# Reading a minibinder's interface with a Pedobacter DUF3253 protein

The starting design is a 79-residue minibinder that lays its first, second and fourth helices against a DUF3253 domain-containing protein from Pedobacter.

Starting design: QITEKQVNEFIDETIKQYGGKGDNGEPPDTDSAAEITTNLIYALVNKGQKKLAIKAAKKYLKKAEPSKRVIILLRKLKQ

Target: MKIVFGNQLITACVIQMMQEKQIIAERILMVAAQRGPDKSTCPSEIARMLFPNDWRKYMGIIMEVAIDLTIGGKIAITQKGKAVDVGKIKGPVRIKQHTLTV

Backbone model:
């Protein structure tokens, strides 16, 4: 993806954010797949794996990546074992491999 | 600090390059436009410019094909 714009400061910030989100997405997918359909992970576990010195700072962006992956059908976000409306999430969530309903 | 003018120009250029509504009769690359836009929005939040991030999301949704990603992000920012 090319970003061809006049403002170099904004472009650099956007590119760095894109790179961080890609790393986060790959880690979420890897861990969700490793856990399989019956187990889950959480955003804080992903944050501590990738950014152990700054993990709280990254909680917001990790949540946004998880939401993007959910919209794309790649994972499921759950609370108390039930899939949630990604537009109305409040409180702690789990992240798990997307499974087809029976 | 990033200004509203800079943000508006960035969003307009993103939409022109990837996500314009029917400019050429070609389908827009909505995924690329939305990805670039959400990255800008979160970069603004990370820099402490949350009000500007909200304005950026609203501008994108006014001018581009609807994106579920941007809609959800806007709702979360307004919480």
């Amino acid at each position: 993806m090319k970003i061809v714009f006049g403002n170099q400061l904004i472009t650099a910030c956007v590119i760095q954010m894109m790179q961080e989100k890609q790393i986060i997405a790959e880690r979420i997918l890897m861990v969700a797949a490793q856990r399989g359909p019956d187990k889950s992970t959480c955003p804080s576990e992903i944050a501590r794996m990738l950014f152990p010195n700054d993990w709280r700072k990254y909680m917001g962006i990790i949540m946004e990546v998880a939401i993007d992956l959910t919209i794309g059908g790649k994972i499921a976000i759950t609370q108390k074992g039930k899939a949630v409306d990604v537009g109305k999430i409040k409180g702690p969530v789990r992240i798990k491999q997307h499974t087809l309903t029976v | 600090q990033i200004t509203e003018k800079q943000v508006n120009e960035f969003i307009d250029e993103t939409i022109k390059q990837y996500g314009g509504k029917g400019d050429n009769g070609e389908p827009p690359d909505t995924d690329s436009a939305a990805e670039i836009t959400t990255n800008l929005i979160y970069a603004l939040v990370n820099k402490g410019q949350k009000k500007l991030a909200i304005k950026a999301a609203k501008k994108y949704l006014k001018k581009a094909e609807p994106s579920k990603r941007v809609i959800i992000l806007l709702r979360k920012l307004k919480q």

Binder helix 1 sets F10 against a hydrophobic patch made of target F5, I10 and V14. Helix 2 crosses the middle of the site, with N39 and Y42 meeting target M17. Helix 4 pairs R69 with target D68 and rests I72 on nonpolar residues nearby.

Every structure and outcome here is a computed prediction, and none has been checked by experiment. Each candidate is made from, and compared with, the best design so far, called the parent.

## The target's N-terminal segment and hydrophobic surfaces

What happens if we make T14E and S32I together? Predicted affinity is about the same, so the starting design remains the parent. T14 in helix 1 only grazes target F5, while S32, in a loop, rests on target M1. Neither replacement keeps a steady contact, which suggests that these peripheral contacts contribute little.

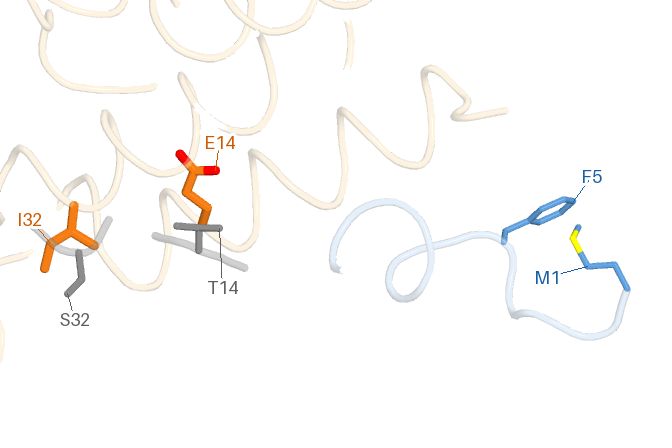
T14E and S32I near target M1 and F5, with old side chains in gray, new ones in orange and target residues in blue. Each close-up shows one of several predicted models, with close polar atoms joined by dashes; the text goes by what most predictions agree on, which may be fewer bonds.

How does the design respond to F10D with I72Q? Predicted affinity is far lower, and the candidate cannot be placed reliably on the target. In the parent, F10 covers the hydrophobic patch and I72 touches target I67, I71, V86 and G87. Burying polar groups at either site is probably costly, though the two effects cannot be separated.

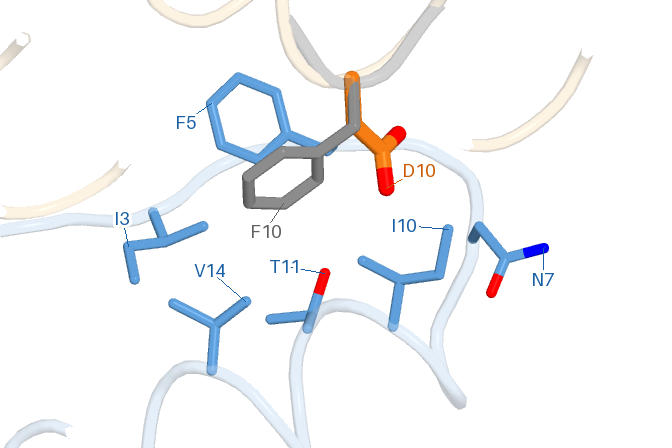
F10D laid onto the parent's pose, near target F5, I10 and V14.

What about L40N in helix 2, paired with K76L in helix 4? This gives far lower predicted affinity and no dependable pose. The parent's L40 lies against target V14, whereas K76 only skims target G60, M63 and E64. Putting an amide against a nonpolar surface seems the likelier cause, but neither change is tried alone.

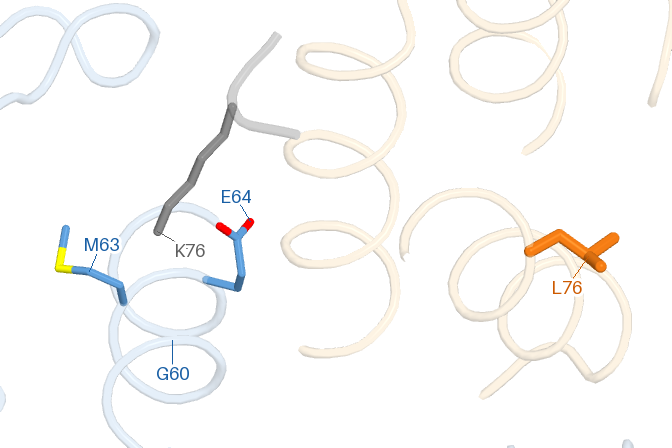
K76L laid onto the parent's pose, beside target G60, M63 and E64.

Suppose F10D comes with K68L instead: what then? Again predicted affinity is far lower, and the binder's placement is uncertain. K68 rests on target I71 in the parent, so its replacement may matter. Still, two candidates sharing F10D fare alike, which suggests that the patch offers a carboxylate nothing in exchange for the water it must shed.

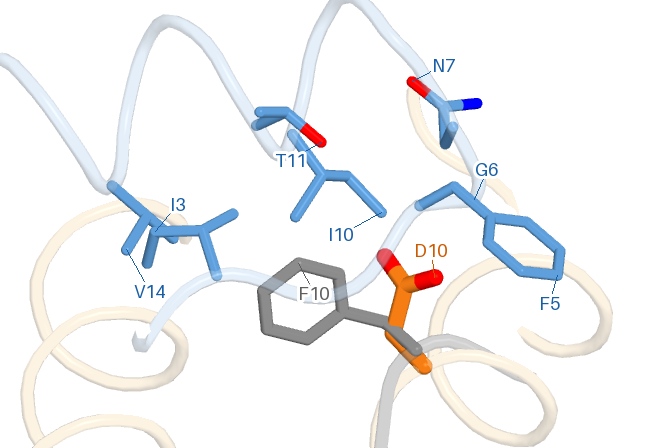
F10D among target residues including F5, N7, I10 and V14.

Where do F10Y and L40I leave us? Predicted affinity holds roughly level, and the parent stays. Tyrosine keeps a ring against target I10 and V14, trades target F5 for V4 and T11, and hydrogen-bonds to the target backbone at V4. Isoleucine meets target V14 as leucine does. Both seem to preserve the nonpolar cover, with no evident net gain from the added bond.

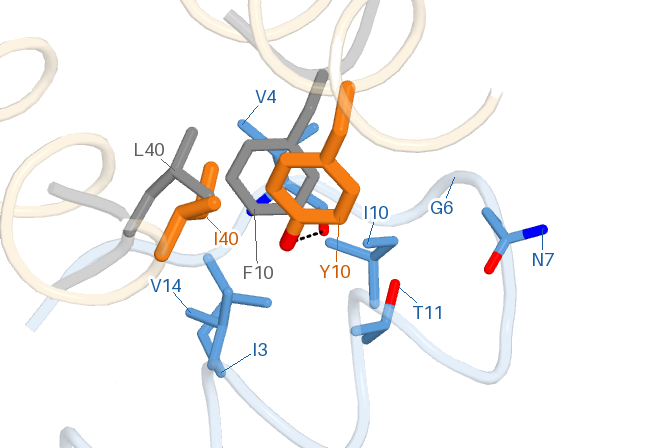
F10Y and L40I with target V4, I10, T11 and V14.

## Around the target helix bearing I10, C13 and M17

What does A43V, in binder helix 2, do on its own? Predicted affinity is higher, and this candidate becomes the parent. Alanine reaches only target C13, while valine also meets target V14 and M17. Its two extra methyl groups plausibly fill spare room against this hydrophobic helix face, and here the gain belongs to a single change.

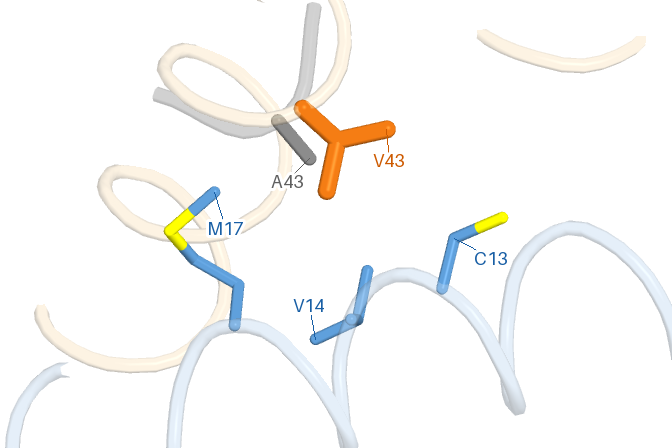
A43V facing target C13, V14 and M17.

Does Q6H, in helix 1, make a difference? There is no appreciable shift in predicted affinity, so glutamine is retained. Both side chains lean on target I10, and histidine adds a hydrogen bond to target N7. Such a bond may gain little because both partners could otherwise bond to water.

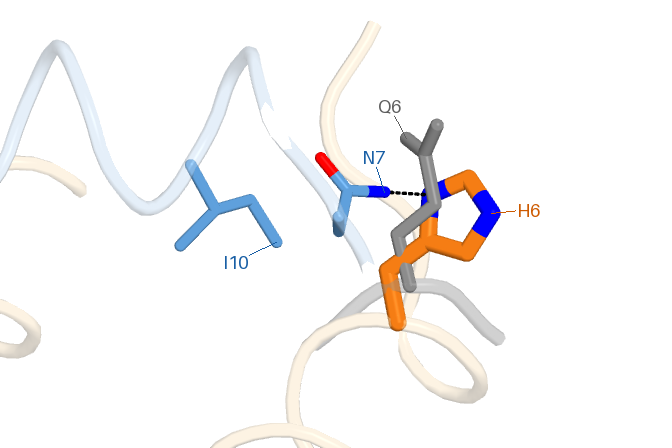
Q6H beside target N7 and I10.

How do Q17T, D31T, V43I and I72K fare as a group? The result is lower predicted affinity, and none is kept. T17 settles against target V4, position 31 still has no steady partner, and I43 touches the same residues as valine. K72, however, gives up isoleucine's contacts with target I71 and V86. That loss is a reasonable suspect, although crowding at position 43 cannot be excluded.

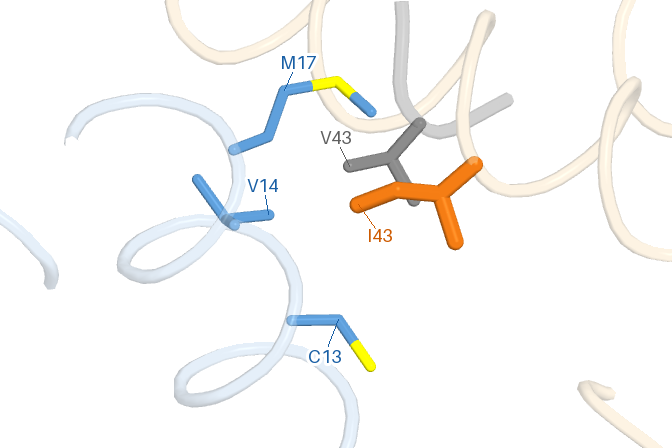
V43I against target C13, V14 and M17.

What would you expect from N39E with Y42K? Predicted affinity is far lower, with no trustworthy pose. In the parent, N39 lies along target M17 and M18 and hydrogen-bonds to target K21; Y42 covers target M17 and I61 and bonds to target E64. The new charges look complementary to target K21 and E64, but burying them beside methionine may cost more than pairing repays.

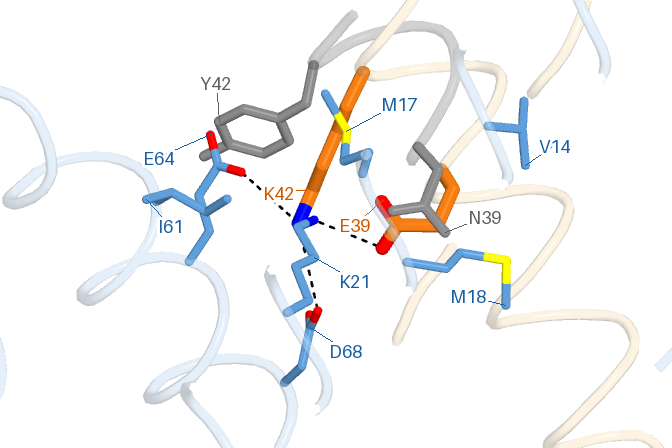
N39E and Y42K with target M17, M18, K21, I61 and E64.

## The edge at target V4 and the helix bearing E64

What follows from Q17M, on binder helix 1? Predicted affinity is essentially unchanged, and so is the choice of parent. Glutamine only brushes target V4 and F5, and methionine only brushes V4. Added hydrophobicity presumably earns little when the side chain buries so little surface.

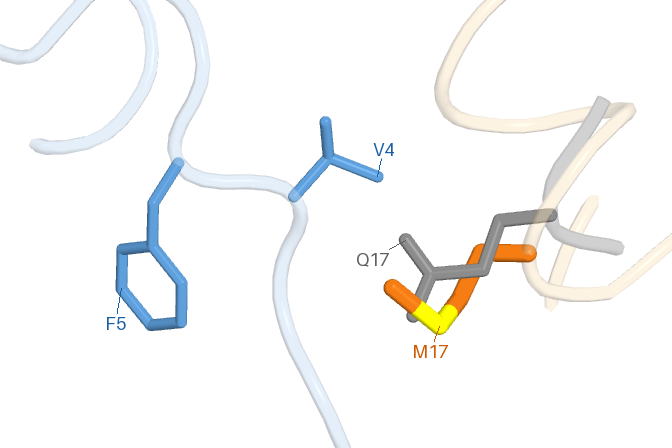
Q17M near target V4 and F5.

And if helix 2 takes both T38R and N46M? Predicted affinity is far higher, and both changes pass into the new parent. The old side chains scarcely reach the target. R38 forms salt bridges with target E64 and D68, despite the nearby positive charge of target K21, while M46 lies against target K57, Y58 and I61. Charge pairing and added burial could both help, in shares we cannot assign.

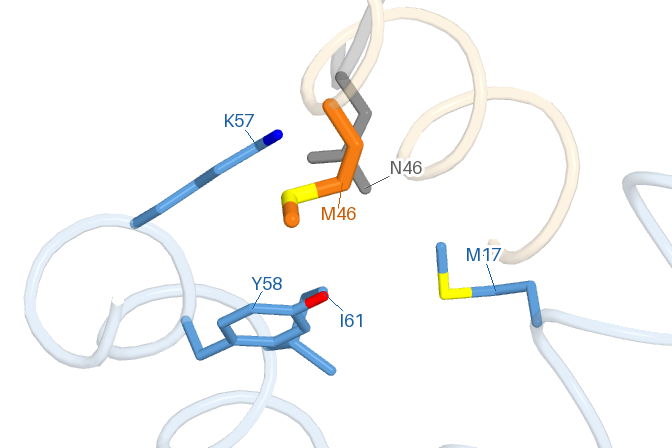
N46M with target M17, K57, Y58 and I61.

What comes of combining Q17D with R69L? This candidate has lower predicted affinity and is set aside. In the current parent, Q17 hydrogen-bonds to the backbone of target V4, and R69 forms salt bridges with target E64 and D68. Aspartate loses the backbone bond, and leucine keeps only a contact with target I71. The missing charge pairs offer a likely explanation, though either change could contribute.

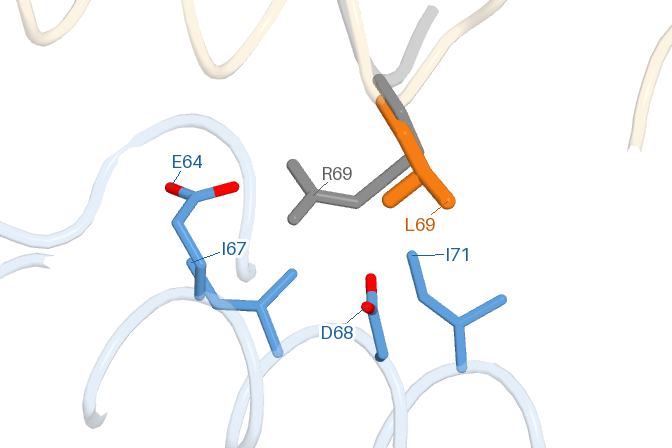
R69L opposite target E64, I67, D68 and I71.

How much does L73Q, a turn further along helix 4, matter? Predicted affinity hardly moves, and leucine stays. Either side chain rests against target E64. A neighbour that is itself charged may explain why a polar replacement is tolerated here.

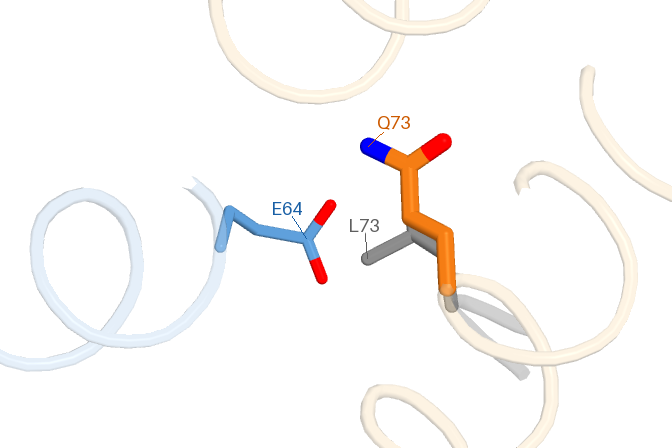
L73Q beside target E64.

What is the net effect of Q6E, Q17K, N24D and Y42M? Predicted affinity comes out higher, and all four are carried forward. M42 touches target M17, G60, I61 and E64, just as tyrosine does in the parent. K17 keeps the bond to the backbone of target V4, E6 loosens its contact with target I10, and loop position 24 has no lasting contact before or after. These contacts do not explain the gain.

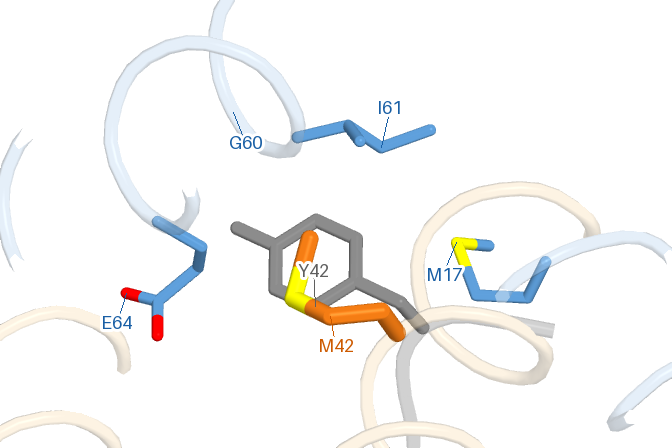
Y42M against target M17, G60, I61 and E64.

## The loop before binder helix 2 and the central contacts

Where would you rank F10P with D31K? Its predicted affinity is about equal to the parent's, and it is not adopted. Proline still meets target F5 and I10 but not V14, which binder L40 now touches; K31 loses aspartate's faint contact with target I3. Proline often disturbs helices, so caution is due, but the result suggests that position 10 can do without an aromatic ring.

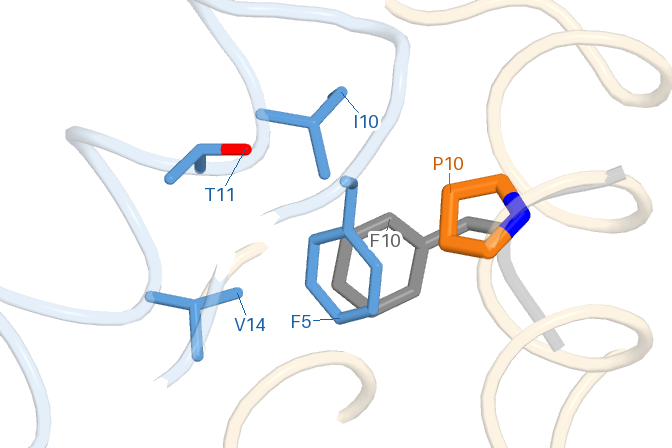
F10P with target F5, I10, T11 and V14.

Do the loop changes T30K and D31E alter the picture? They leave predicted affinity much as it is, and the parent stands. The old residues make glancing contacts with target M18 and I3, respectively, and both new ones rest on target M1. A chain end is often mobile and may offer little purchase.

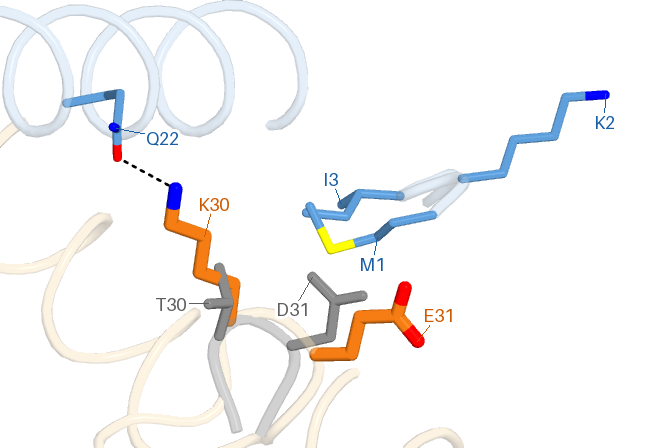
T30K and D31E near target M1, K2, I3 and Q22.

What happens with F10I, R38N, L73G and K76T all at once? Far lower predicted affinity follows, and the changes are dropped. N38 loses the salt bridges to target E64 and D68, while G73 and T76 let go of target E64 and I67, respectively. The new isoleucine keeps target F5 and I10, as proline does. Suspicion therefore falls more on the losses along the acidic helix, and glycine may also loosen binder helix 4.

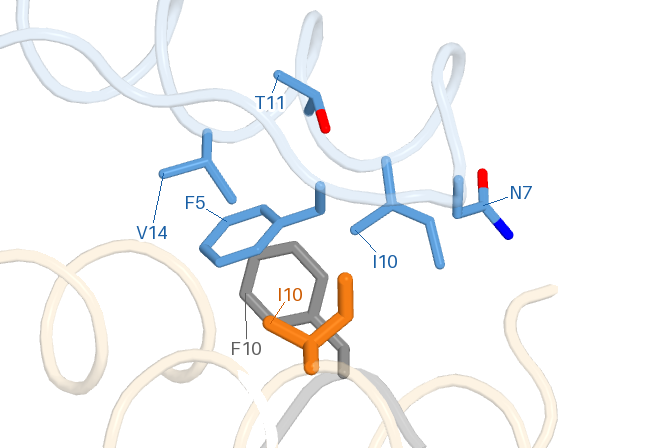
F10I with target F5, N7, I10, T11 and V14.

How do D31I, N39L, V43T and K76R add up? Predicted affinity is comparable, so the parent is retained. L39 gives up the hydrogen bond to target K21 but lies against target V14, M17 and M18, while T43 keeps only target C13. I31 settles on target I3, and R76 leaves target I67 for M63 and a salt bridge with E64. Gains and losses may be cancelling.

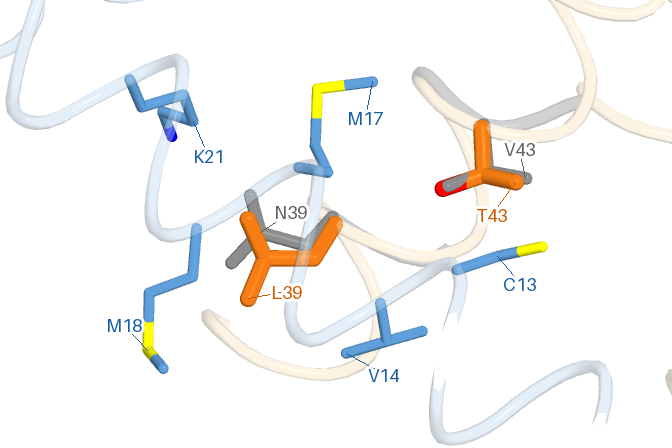
N39L and V43T with target C13, V14, M17, M18 and K21.

## The interface as a whole

The best design in the series carries Q6E, Q17K, N24D, T38R, Y42M, A43V and N46M. Its predicted affinity is far higher than the starting design's, and its interface is modelled with confidence.

Best design: QITEKEVNEFIDETIKKYGGKGDDGEPPDTDSAAEITRNLIMVLVMKGQKKLAIKAAKKYLKKAEPSKRVIILLRKLKQ

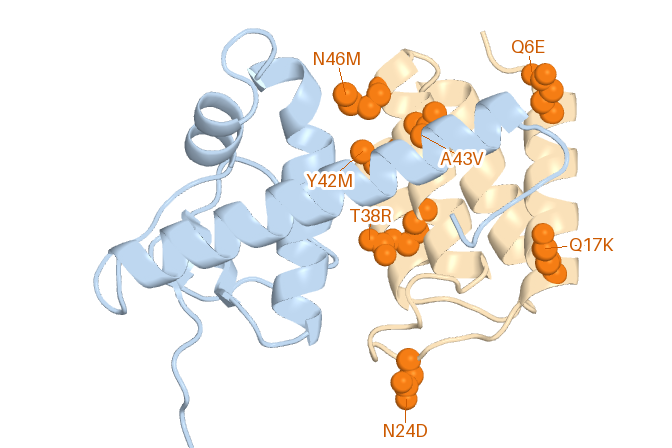
The whole complex, with the target in pale blue, the binder in pale orange and side chains that differ from the start as orange spheres.

So what does this target want from a binder? The predictions favor nonpolar cover from target F5 through M17 and across to I61. On the binder, that means phenylalanine or tyrosine at 10, leucine or isoleucine at 40, valine over alanine at 43, and methionines at 42 and 46, although only the valine's benefit is isolated. They also favor arginines at binder positions 38 and 69 facing the acidic pair of target E64 and D68, an uncharged side chain at 39, and a hydrophobic one at 72 near target V86.

Binder positions 6, 14, 30 to 32 and 73 appear more forgiving of the side chains tried, with glycine at 73 in doubt. Judging from the combined changes, the things to avoid are aspartate at 10, polar replacements at 40 and 72, new charges at 39 and 42 together, and the loss of either arginine.